The target was the archaeal large ribosomal subunit protein eL31: MAEVVDERVYTVPLRDAKKAPLKKRAPRAVKALRQFIERHMKAEEVRIGNDVNEKIWERGIKKPPSKIRVRAVKYADGTVEVRLAE

The starting binder was a nanobody (VHH): EVQLVESGGGVVQPGRSLRLSCAASGFKLIYYSMHWVRQAPGKGLEWIGNILSEDFIAYNPSLKSLVTISRDDSTNTLYLQMNSLRAEDTAIYYCARTDGRVGGARAKLAYWGKGTLVTVSS

Predicted structure:
């Protein structure tokens, strides 16, 4: 079943990435986003969209944003797809 | 204001293809999850699929081999390509948009077009 079962808009805090060494901050921010979605939507799998990844990396590996606004859609198989929200 | 207008419906023979259009105004469709839904005579609504982004397009498994959803950002138009049409595909086809809620609230399909009728008949 791949039908949509839930859709939510979140502003996800990413400030915990600043606890990582400078060269690991953007990857840590992506991980923080993934973990946020896993907890809040009980996702079995999280797929991060290219637009989200580009936003997190746009100022380089050392300067991810402190928060990011996303639209997340959960499907019946437990997959959640995540893209930027307006 | 938000408007959705479907077009491209009509009478087609079984086995043929048809492309439906949904012209959006009052918002940019690239920012929303956009859906196609149909209703056959005497039946309930059947979800066809959605496009969340170019990377994320999902379909009803029973229709997956028959349909393709796409969009054109420059014309703010959503499309449904249907192939190998059968009599059971006779329905009114709607496009719909969520209400765009913020803060983790569950989204609803709040904006609908009037629909476009597709009749598959030999």
């Amino acid at each position: 079943m791949a039908e949509v079962v839930d859709e939510r808009v979140y502003t996800v805090p990413l400030r915990d990435a600043k606890k990582a060494p400078l060269k690991k901050r953007a990857p840590r921010a992506v991980k923080a986003l993934r973990q946020f979605i896993e907890r809040h939507m009980k996702a079995e799998e999280v797929r991060i969209g290219n637009d989200v990844n580009e936003k997190i990396w746009e100022r380089g590996i050392k300067k991810p944003p402190s928060k990011i606004r996303v639209r997340a859609v959960k499907y019946a198989d437990g997959t959640v797809e995540v893209r930027l929200a307006e | 204001e938000v408007q959705l207008v479907e077009s491209g419906g009509g009478v087609v023979q079984p086995g043929r293809s048809l492309r439906l259009s949904c012209a959006a105004s009052g918002f940019k469709l690239i920012y929303y999850s956009m859906h196609w839904v149909r209703q056959a005579p005497g039946k309930g609504l059947e979800w066809i699929g959605n496009i969340l982004s170019e990377d994320f397009i999902a379909y009803n498994p029973s229709l997956k081999s028959l349909v393709t959803i796409s969009r054109d950002d420059s014309t703010n138009t959503l499309y449904l390509q249907m192939n190998s049409l059968r009599a059971e595909d006779t329905a009114i086809y709607y496009c719909a948009r969520t209400d765009g809620r913020v803060g983790g609230a569950r989204a609803k399909l709040a904006y609908w077009g009037k629909g476009t009728l597709v009749t598959v008949s030999s």

The site lay mainly on the target's β-strands. It included an N-terminal stretch through V9, a patch where V73 and Y75 sat among charged residues (R47, R71, D77, E81 and R83), and the segment at G49 and N50. The nanobody's CDR3 loop ran along the N-terminal strand, CDR2 reached from target N50 across the patch, and CDR1 met target R71, R83 and E86. Residues are numbered sequentially along each chain, without an antibody numbering scheme.

All structures and effects on binding were computed rather than measured, and may be mistaken. Each round was compared with the parent, the best design up to that point.

Round 1 made the substitution S53Q in CDR2, where serine only grazed target R83. The change was predicted to destabilize the complex. No reliable pose emerged, so it is only a guess that the longer side chain lacked room.

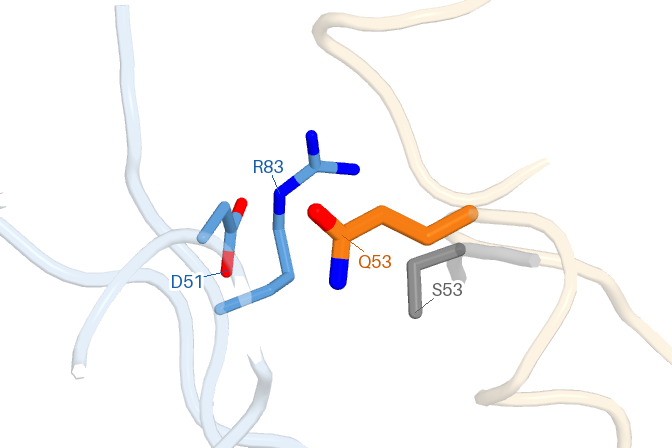
S53Q overlaid on the parent's pose near target D51 and R83, with the old side chain gray, the new one orange and target residues blue. Throughout, dashed lines are the polar contacts of just the one model drawn; the text follows the consensus of the predictions, so the two can differ.

Round 2 tested L52R+R106K. In CDR2, L52 lay against target R71, V73, E81 and R83, with a backbone hydrogen bond to R83; in CDR3, R106 formed a salt bridge with target D6. The pair scored below the parent and could not be placed with confidence. A positive charge between two target arginines may have been costly, but neither substitution was tested alone.

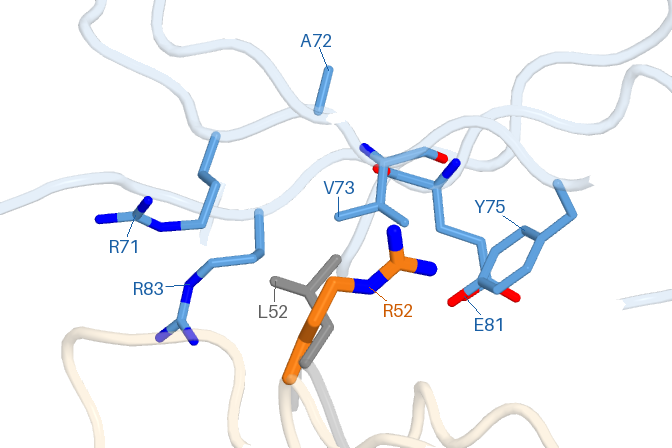
L52R on the parent's pose, among target R71, V73, E81 and R83.

In round 3, S33T added a methyl group to a CDR1 serine that lightly touched target E7 and R71. This was computed to be unfavorable. The variant's pose was uncertain, and the serine's faint contacts did not explain the loss.

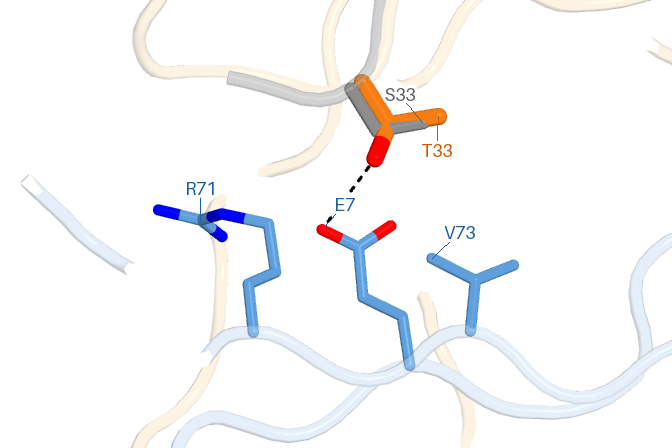
S33T beside target E7, R71 and V73.

Round 4 introduced A107R in CDR3, where alanine rested on target E7 and shared a backbone hydrogen bond with it. The variant was predicted to bind more weakly and had no dependable pose. A bulky arginine may have been hard to fit where the two backbones came so close.

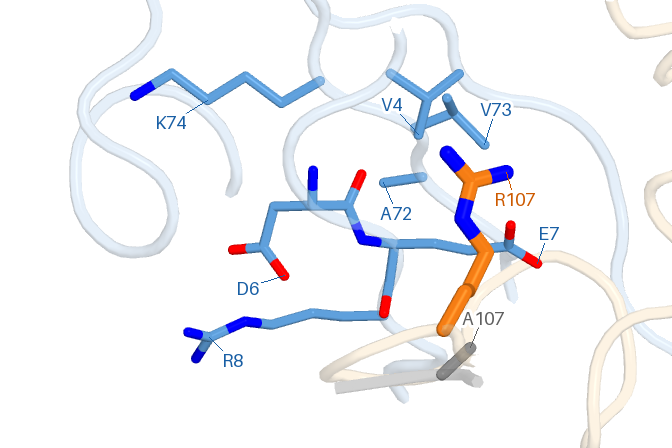
A107R on the parent's pose, near target D6, E7 and R8.

Round 5 made A58R in CDR2, replacing an alanine that contacted target Y75. The substitution was predicted to stabilize the complex greatly, and the variant became the parent. R58 kept the Y75 contact and formed salt bridges with target D77 and E81, carboxylates that its long side chain could reach. The pose shifted, costing binder G103 and G104 their backbone hydrogen bonds with target V9 and bringing binder D55 near the like-charged target D51. The salt bridges apparently outweighed these costs, as well as the closeness of R58 to target R47.

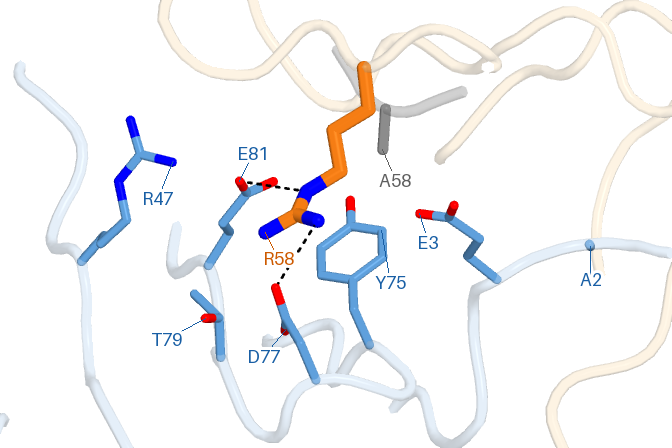
A58R with target R47, Y75, D77 and E81.

In round 6, F56G removed a CDR2 ring that lay across target R47, G49 and E81. The variant scored far below the parent, and its binding geometry was unresolved. Glycine probably gave up useful packing and may also have loosened the loop.

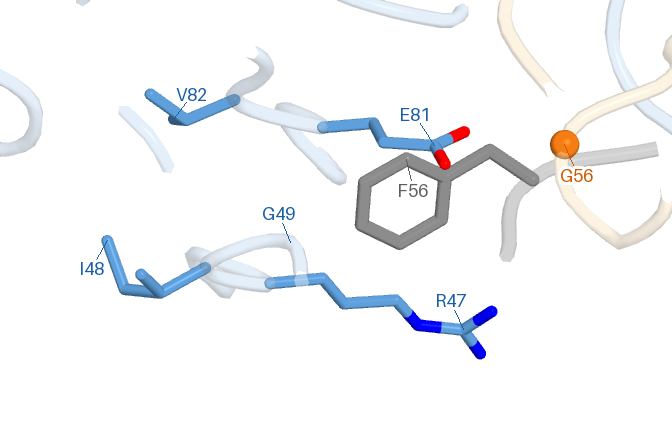
F56G near target R47, G49 and E81.

Round 7 replaced the same ring in F56Q+A105K, also changing a CDR3 alanine that brushed target V5. The combination was computed to be unfavorable. Q56 retained only the contact with target E81, K105 grazed target R8, and binder D55 lost a hydrogen bond to target N50. A polar amide seemed a poor substitute for the ring's broad nonpolar face.

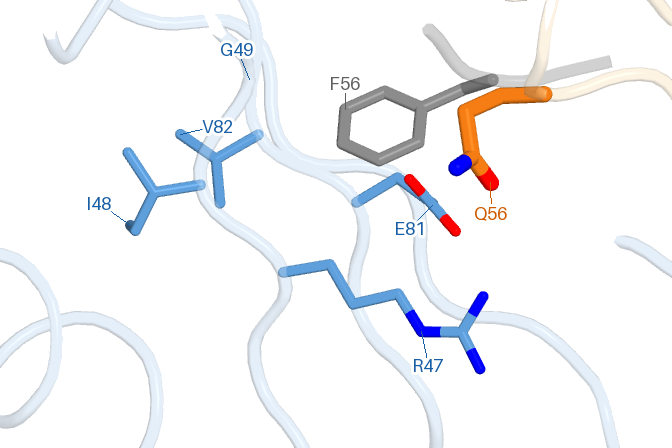
F56Q near target R47, G49 and E81.

Round 8 changed those two residues again, with F56L+A105K. Predicted binding was essentially unchanged, and the parent was retained. L56 contacted target G49 and E81, while K105 skimmed target D6. Because this variant differed from the previous one only at position 56, the comparison suggested that a hydrophobic side chain served better there than a polar one of similar size.

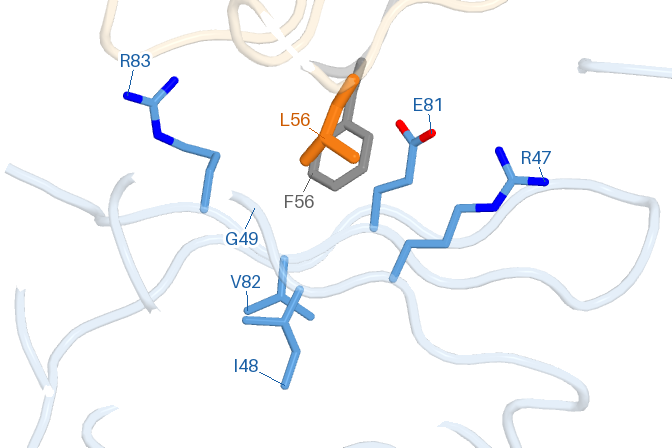
F56L with target R47, G49, E81 and R83.

Round 9 combined S33D+R58S+G104N. S33 in CDR1 and G104 in CDR3 made marginal contact with target E7 and D6, respectively, while R58 bridged target D77 and E81. Much weaker binding was predicted, with no trustworthy pose. Serine could not preserve the salt bridges, and an aspartate near target E7 may have added repulsion, although the effects could not be separated.

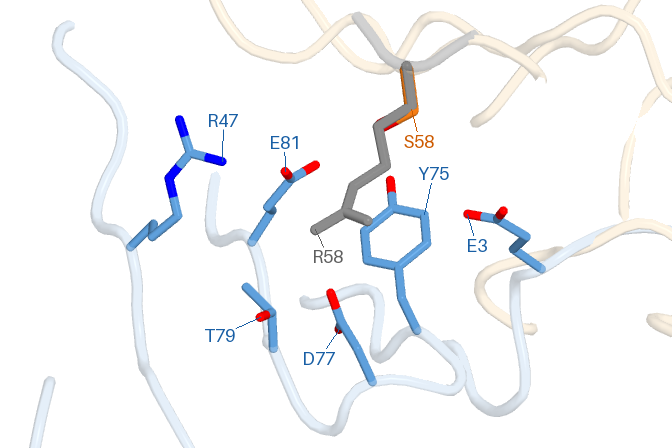
R58S on the parent's pose, facing target Y75, D77 and E81.

Round 10 tested Y32F+L52F+R58G. Y32 in CDR1 leaned on target R71, L52 on target V73, E81 and R83, and R58 paired with the two carboxylates. The set was predicted to destabilize the complex severely, and its contacts could not be assigned reliably. Loss of the arginine was a plausible cause, which left the individual effects of the phenylalanines unknown.

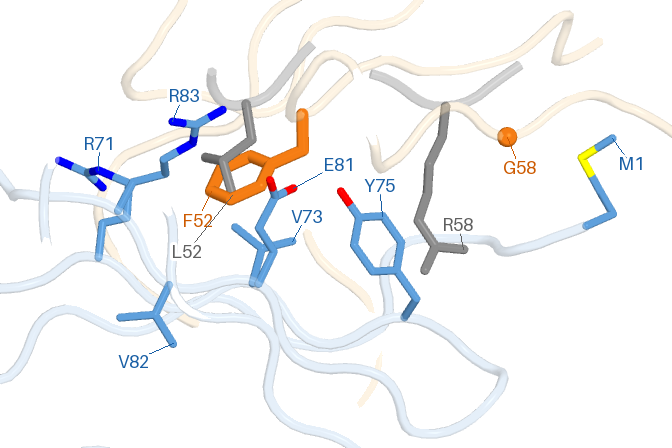
L52F and R58G with target R71, V73, Y75, E81 and R83.

In round 11, R58Y alone replaced the arginine that met target Y75, D77 and E81. It scored far below the parent and yielded no convincing pose. This single substitution indicated that bulk and a hydrogen-bonding group were insufficient at position 58, and that the positive charge probably mattered.

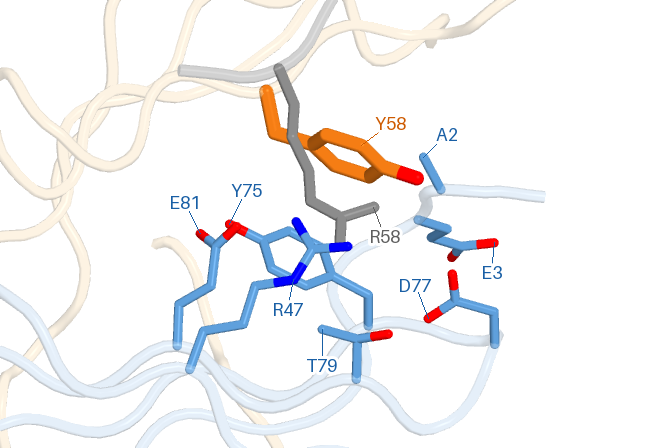
R58Y near target R47, Y75, D77 and E81.

Round 12 made Y31G in CDR1, where the tyrosine rested against target E86 and its backbone hydrogen-bonded to target R71. The change was computed to be unfavorable. Glycine kept the backbone bond but lost the E86 contact, suggesting that the ring made a contribution of its own.

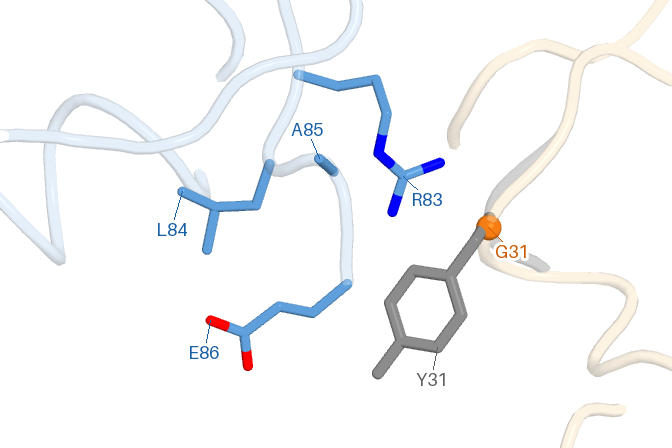
Y31G beside target R83, L84, A85 and E86.

Round 13 paired D55E+R58E in CDR2. D55 hydrogen-bonded to both the side chain and backbone of target N50, and R58 engaged target D77 and E81. The variant was predicted to bind far more weakly, and its placement was uncertain. Reversing the charge at position 58 probably set three carboxylates against one another; the effect of D55E could not be read separately.

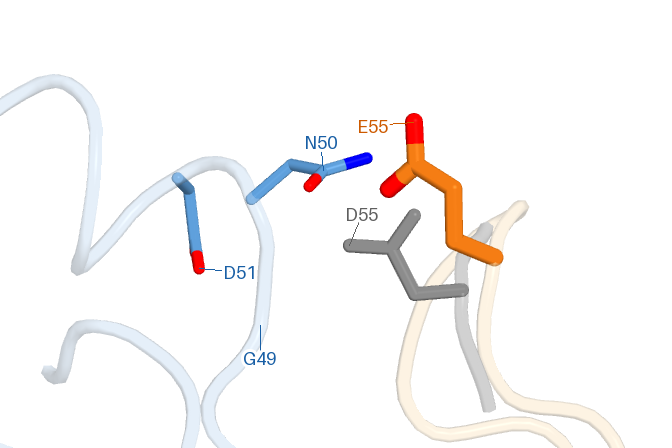
D55E on the parent's pose, next to target G49, N50 and D51.

Round 14 changed all three loops with Y32N+S53E+R106K. In the parent, Y32 contacted target R71 and S53 contacted target R83, while R106 no longer had a steady partner. The result was computed to be strongly unfavorable. Lost packing against the two target arginines may have contributed, but no pose was secure enough to show it.

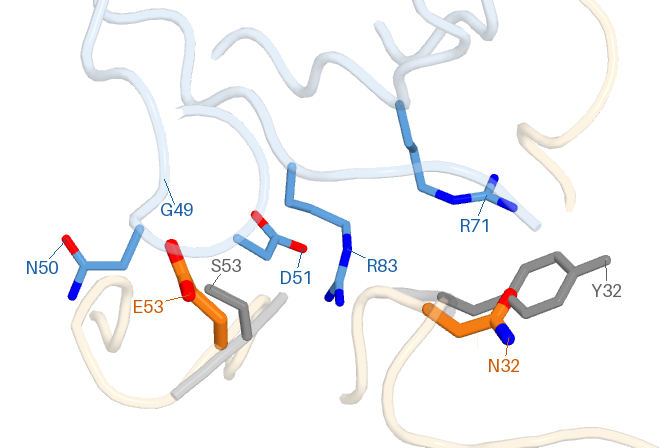
S53E and Y32N near target N50, D51, R71 and R83.

Round 15 tried S33G+S53A+L109I. S33 grazed target E7, S53 lay against target R83, and L109 in CDR3 had no persistent target contact. The variant scored far below the parent and lacked a well-defined pose. These modest contacts did not account for so large a loss.

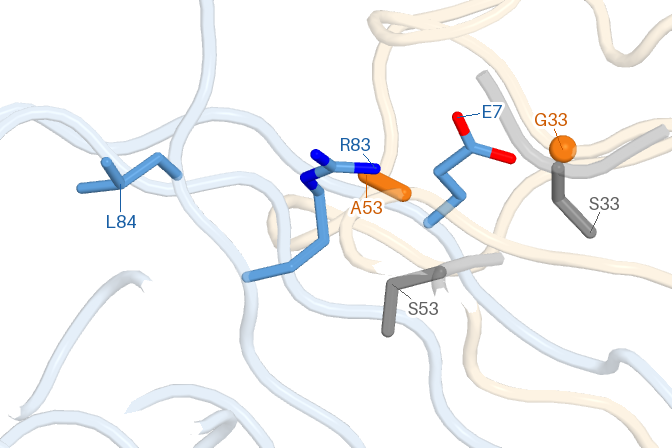
S53A and S33G on the parent's pose, with target E7, R83 and L84.

Round 16 tested K28T+L52F. K28 in CDR1 just reached target E86, and L52 sat on target V73, E81 and R83. The pair was predicted to bind more tightly and was carried forward in the new parent. T28 hydrogen-bonded to target E86, while F52 kept the leucine's contacts and added target R71. Elsewhere, binder L109 gained contact with target A2, and S53 lost its packing against target R83. The hydroxyl, the broader ring or both could have supplied the gain. L52F had also appeared in round 10, where its companion substitutions probably caused the loss.

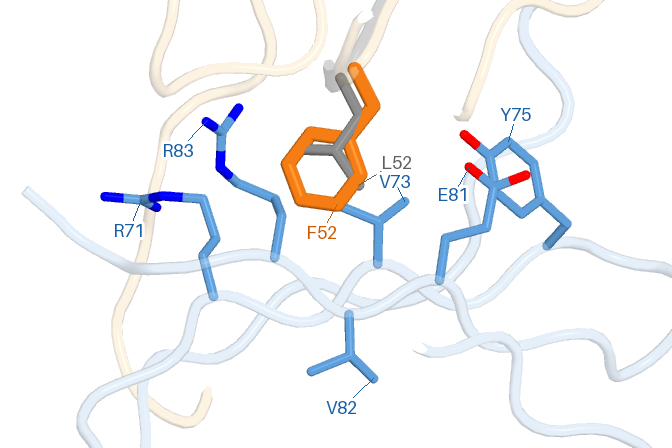
L52F among target R71, V73, E81 and R83.

Round 17 made F52D+R58N, replacing the ring that spanned target R71, V73, E81 and R83 and the arginine that bridged target D77 and E81. This was predicted to destabilize the complex greatly, and no credible pose was found. The two short polar residues probably sacrificed both nonpolar packing and the existing salt bridges.

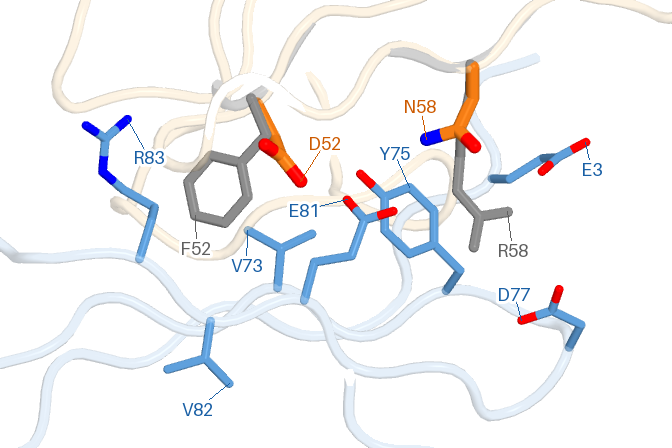
F52D and R58N on the parent's pose, near target V73, D77, E81 and R83.

Round 18 combined I30R+D55E+R58Y. I30 in CDR1 hydrogen-bonded through its backbone to target R83, D55 bonded to target N50, and R58 held its two salt bridges. The combination was computed to be highly unfavorable. R30 preserved the backbone bond, and E55 lay against target G49 and N50, keeping only the hydrogen bond to the N50 backbone. Y58 touched target A2, Y75 and E81 and hydrogen-bonded to target R47 and E81. Read with round 11, this suggested that neutral contacts could not replace the salt bridges.

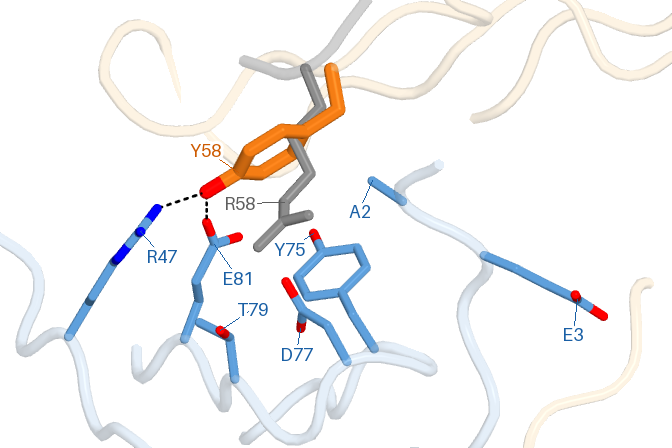
R58Y with target A2, R47, Y75, D77 and E81.

Round 19 tested Y32H+D55E+V102G. Y32 rested on target R71, D55 bonded to target N50, and V102 in CDR3 contacted target V9. The variant scored above the parent and replaced it. H32 kept the R71 contact, E55 made the same contacts as in round 18, and G102 only skimmed target E7, R8 and V9. Binder S53 and F56 gained packing against target R83. That closer CDR2 fit may have helped, although it also appeared in round 18, and no single substitution could be credited.

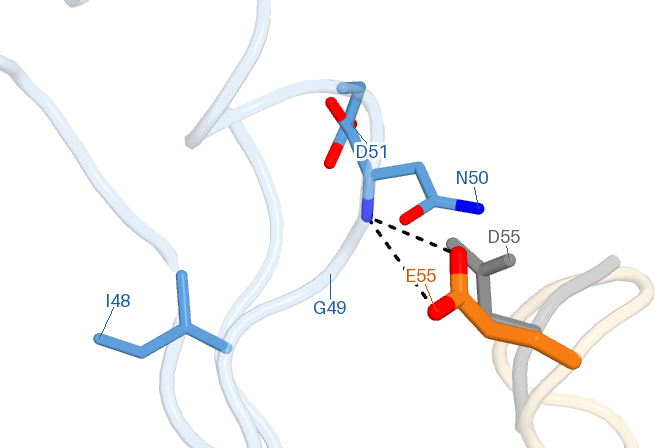
D55E beside target I48, G49, N50 and D51.

The best design carried K28T+Y32H+L52F+D55E+A58R+V102G. It scored far above the starting nanobody, and its interface was modelled with confidence.

Its sequence was: EVQLVESGGGVVQPGRSLRLSCAASGFTLIYHSMHWVRQAPGKGLEWIGNIFSEEFIRYNPSLKSLVTISRDDSTNTLYLQMNSLRAEDTAIYYCARTDGRGGGARAKLAYWGKGTLVTVSS

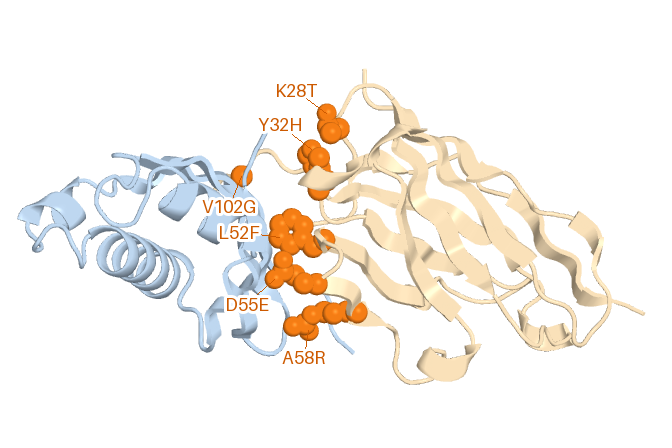
The final complex, with the target pale blue, the binder pale orange and side chains that differ from the start shown as orange spheres.

Against this target, the predictions favored an interface carried by CDR2. The clearest preference was for arginine at binder position 58, reaching past target Y75 to D77 and E81. Position 52 suited a hydrophobic residue over target V73 and the neighboring arginines, with phenylalanine in the best design. Position 56 called for nonpolar bulk against target G49 and E81, from either phenylalanine or leucine. Around this core, the favored design kept Y31 against target E86 and serines at 33 and 53. It also had threonine at 28, a ring at 32, glutamate at 55 and glycine at 102, although their separate contributions were unresolved.

The predictions argued against removing or reversing the charge at binder position 58, placing glycine or glutamine at 56, stripping the ring from 31, and enlarging the small residues at 33, 53 and 107. Charged residues at 52 also appeared best avoided, with the caution that they were tested only alongside other substitutions.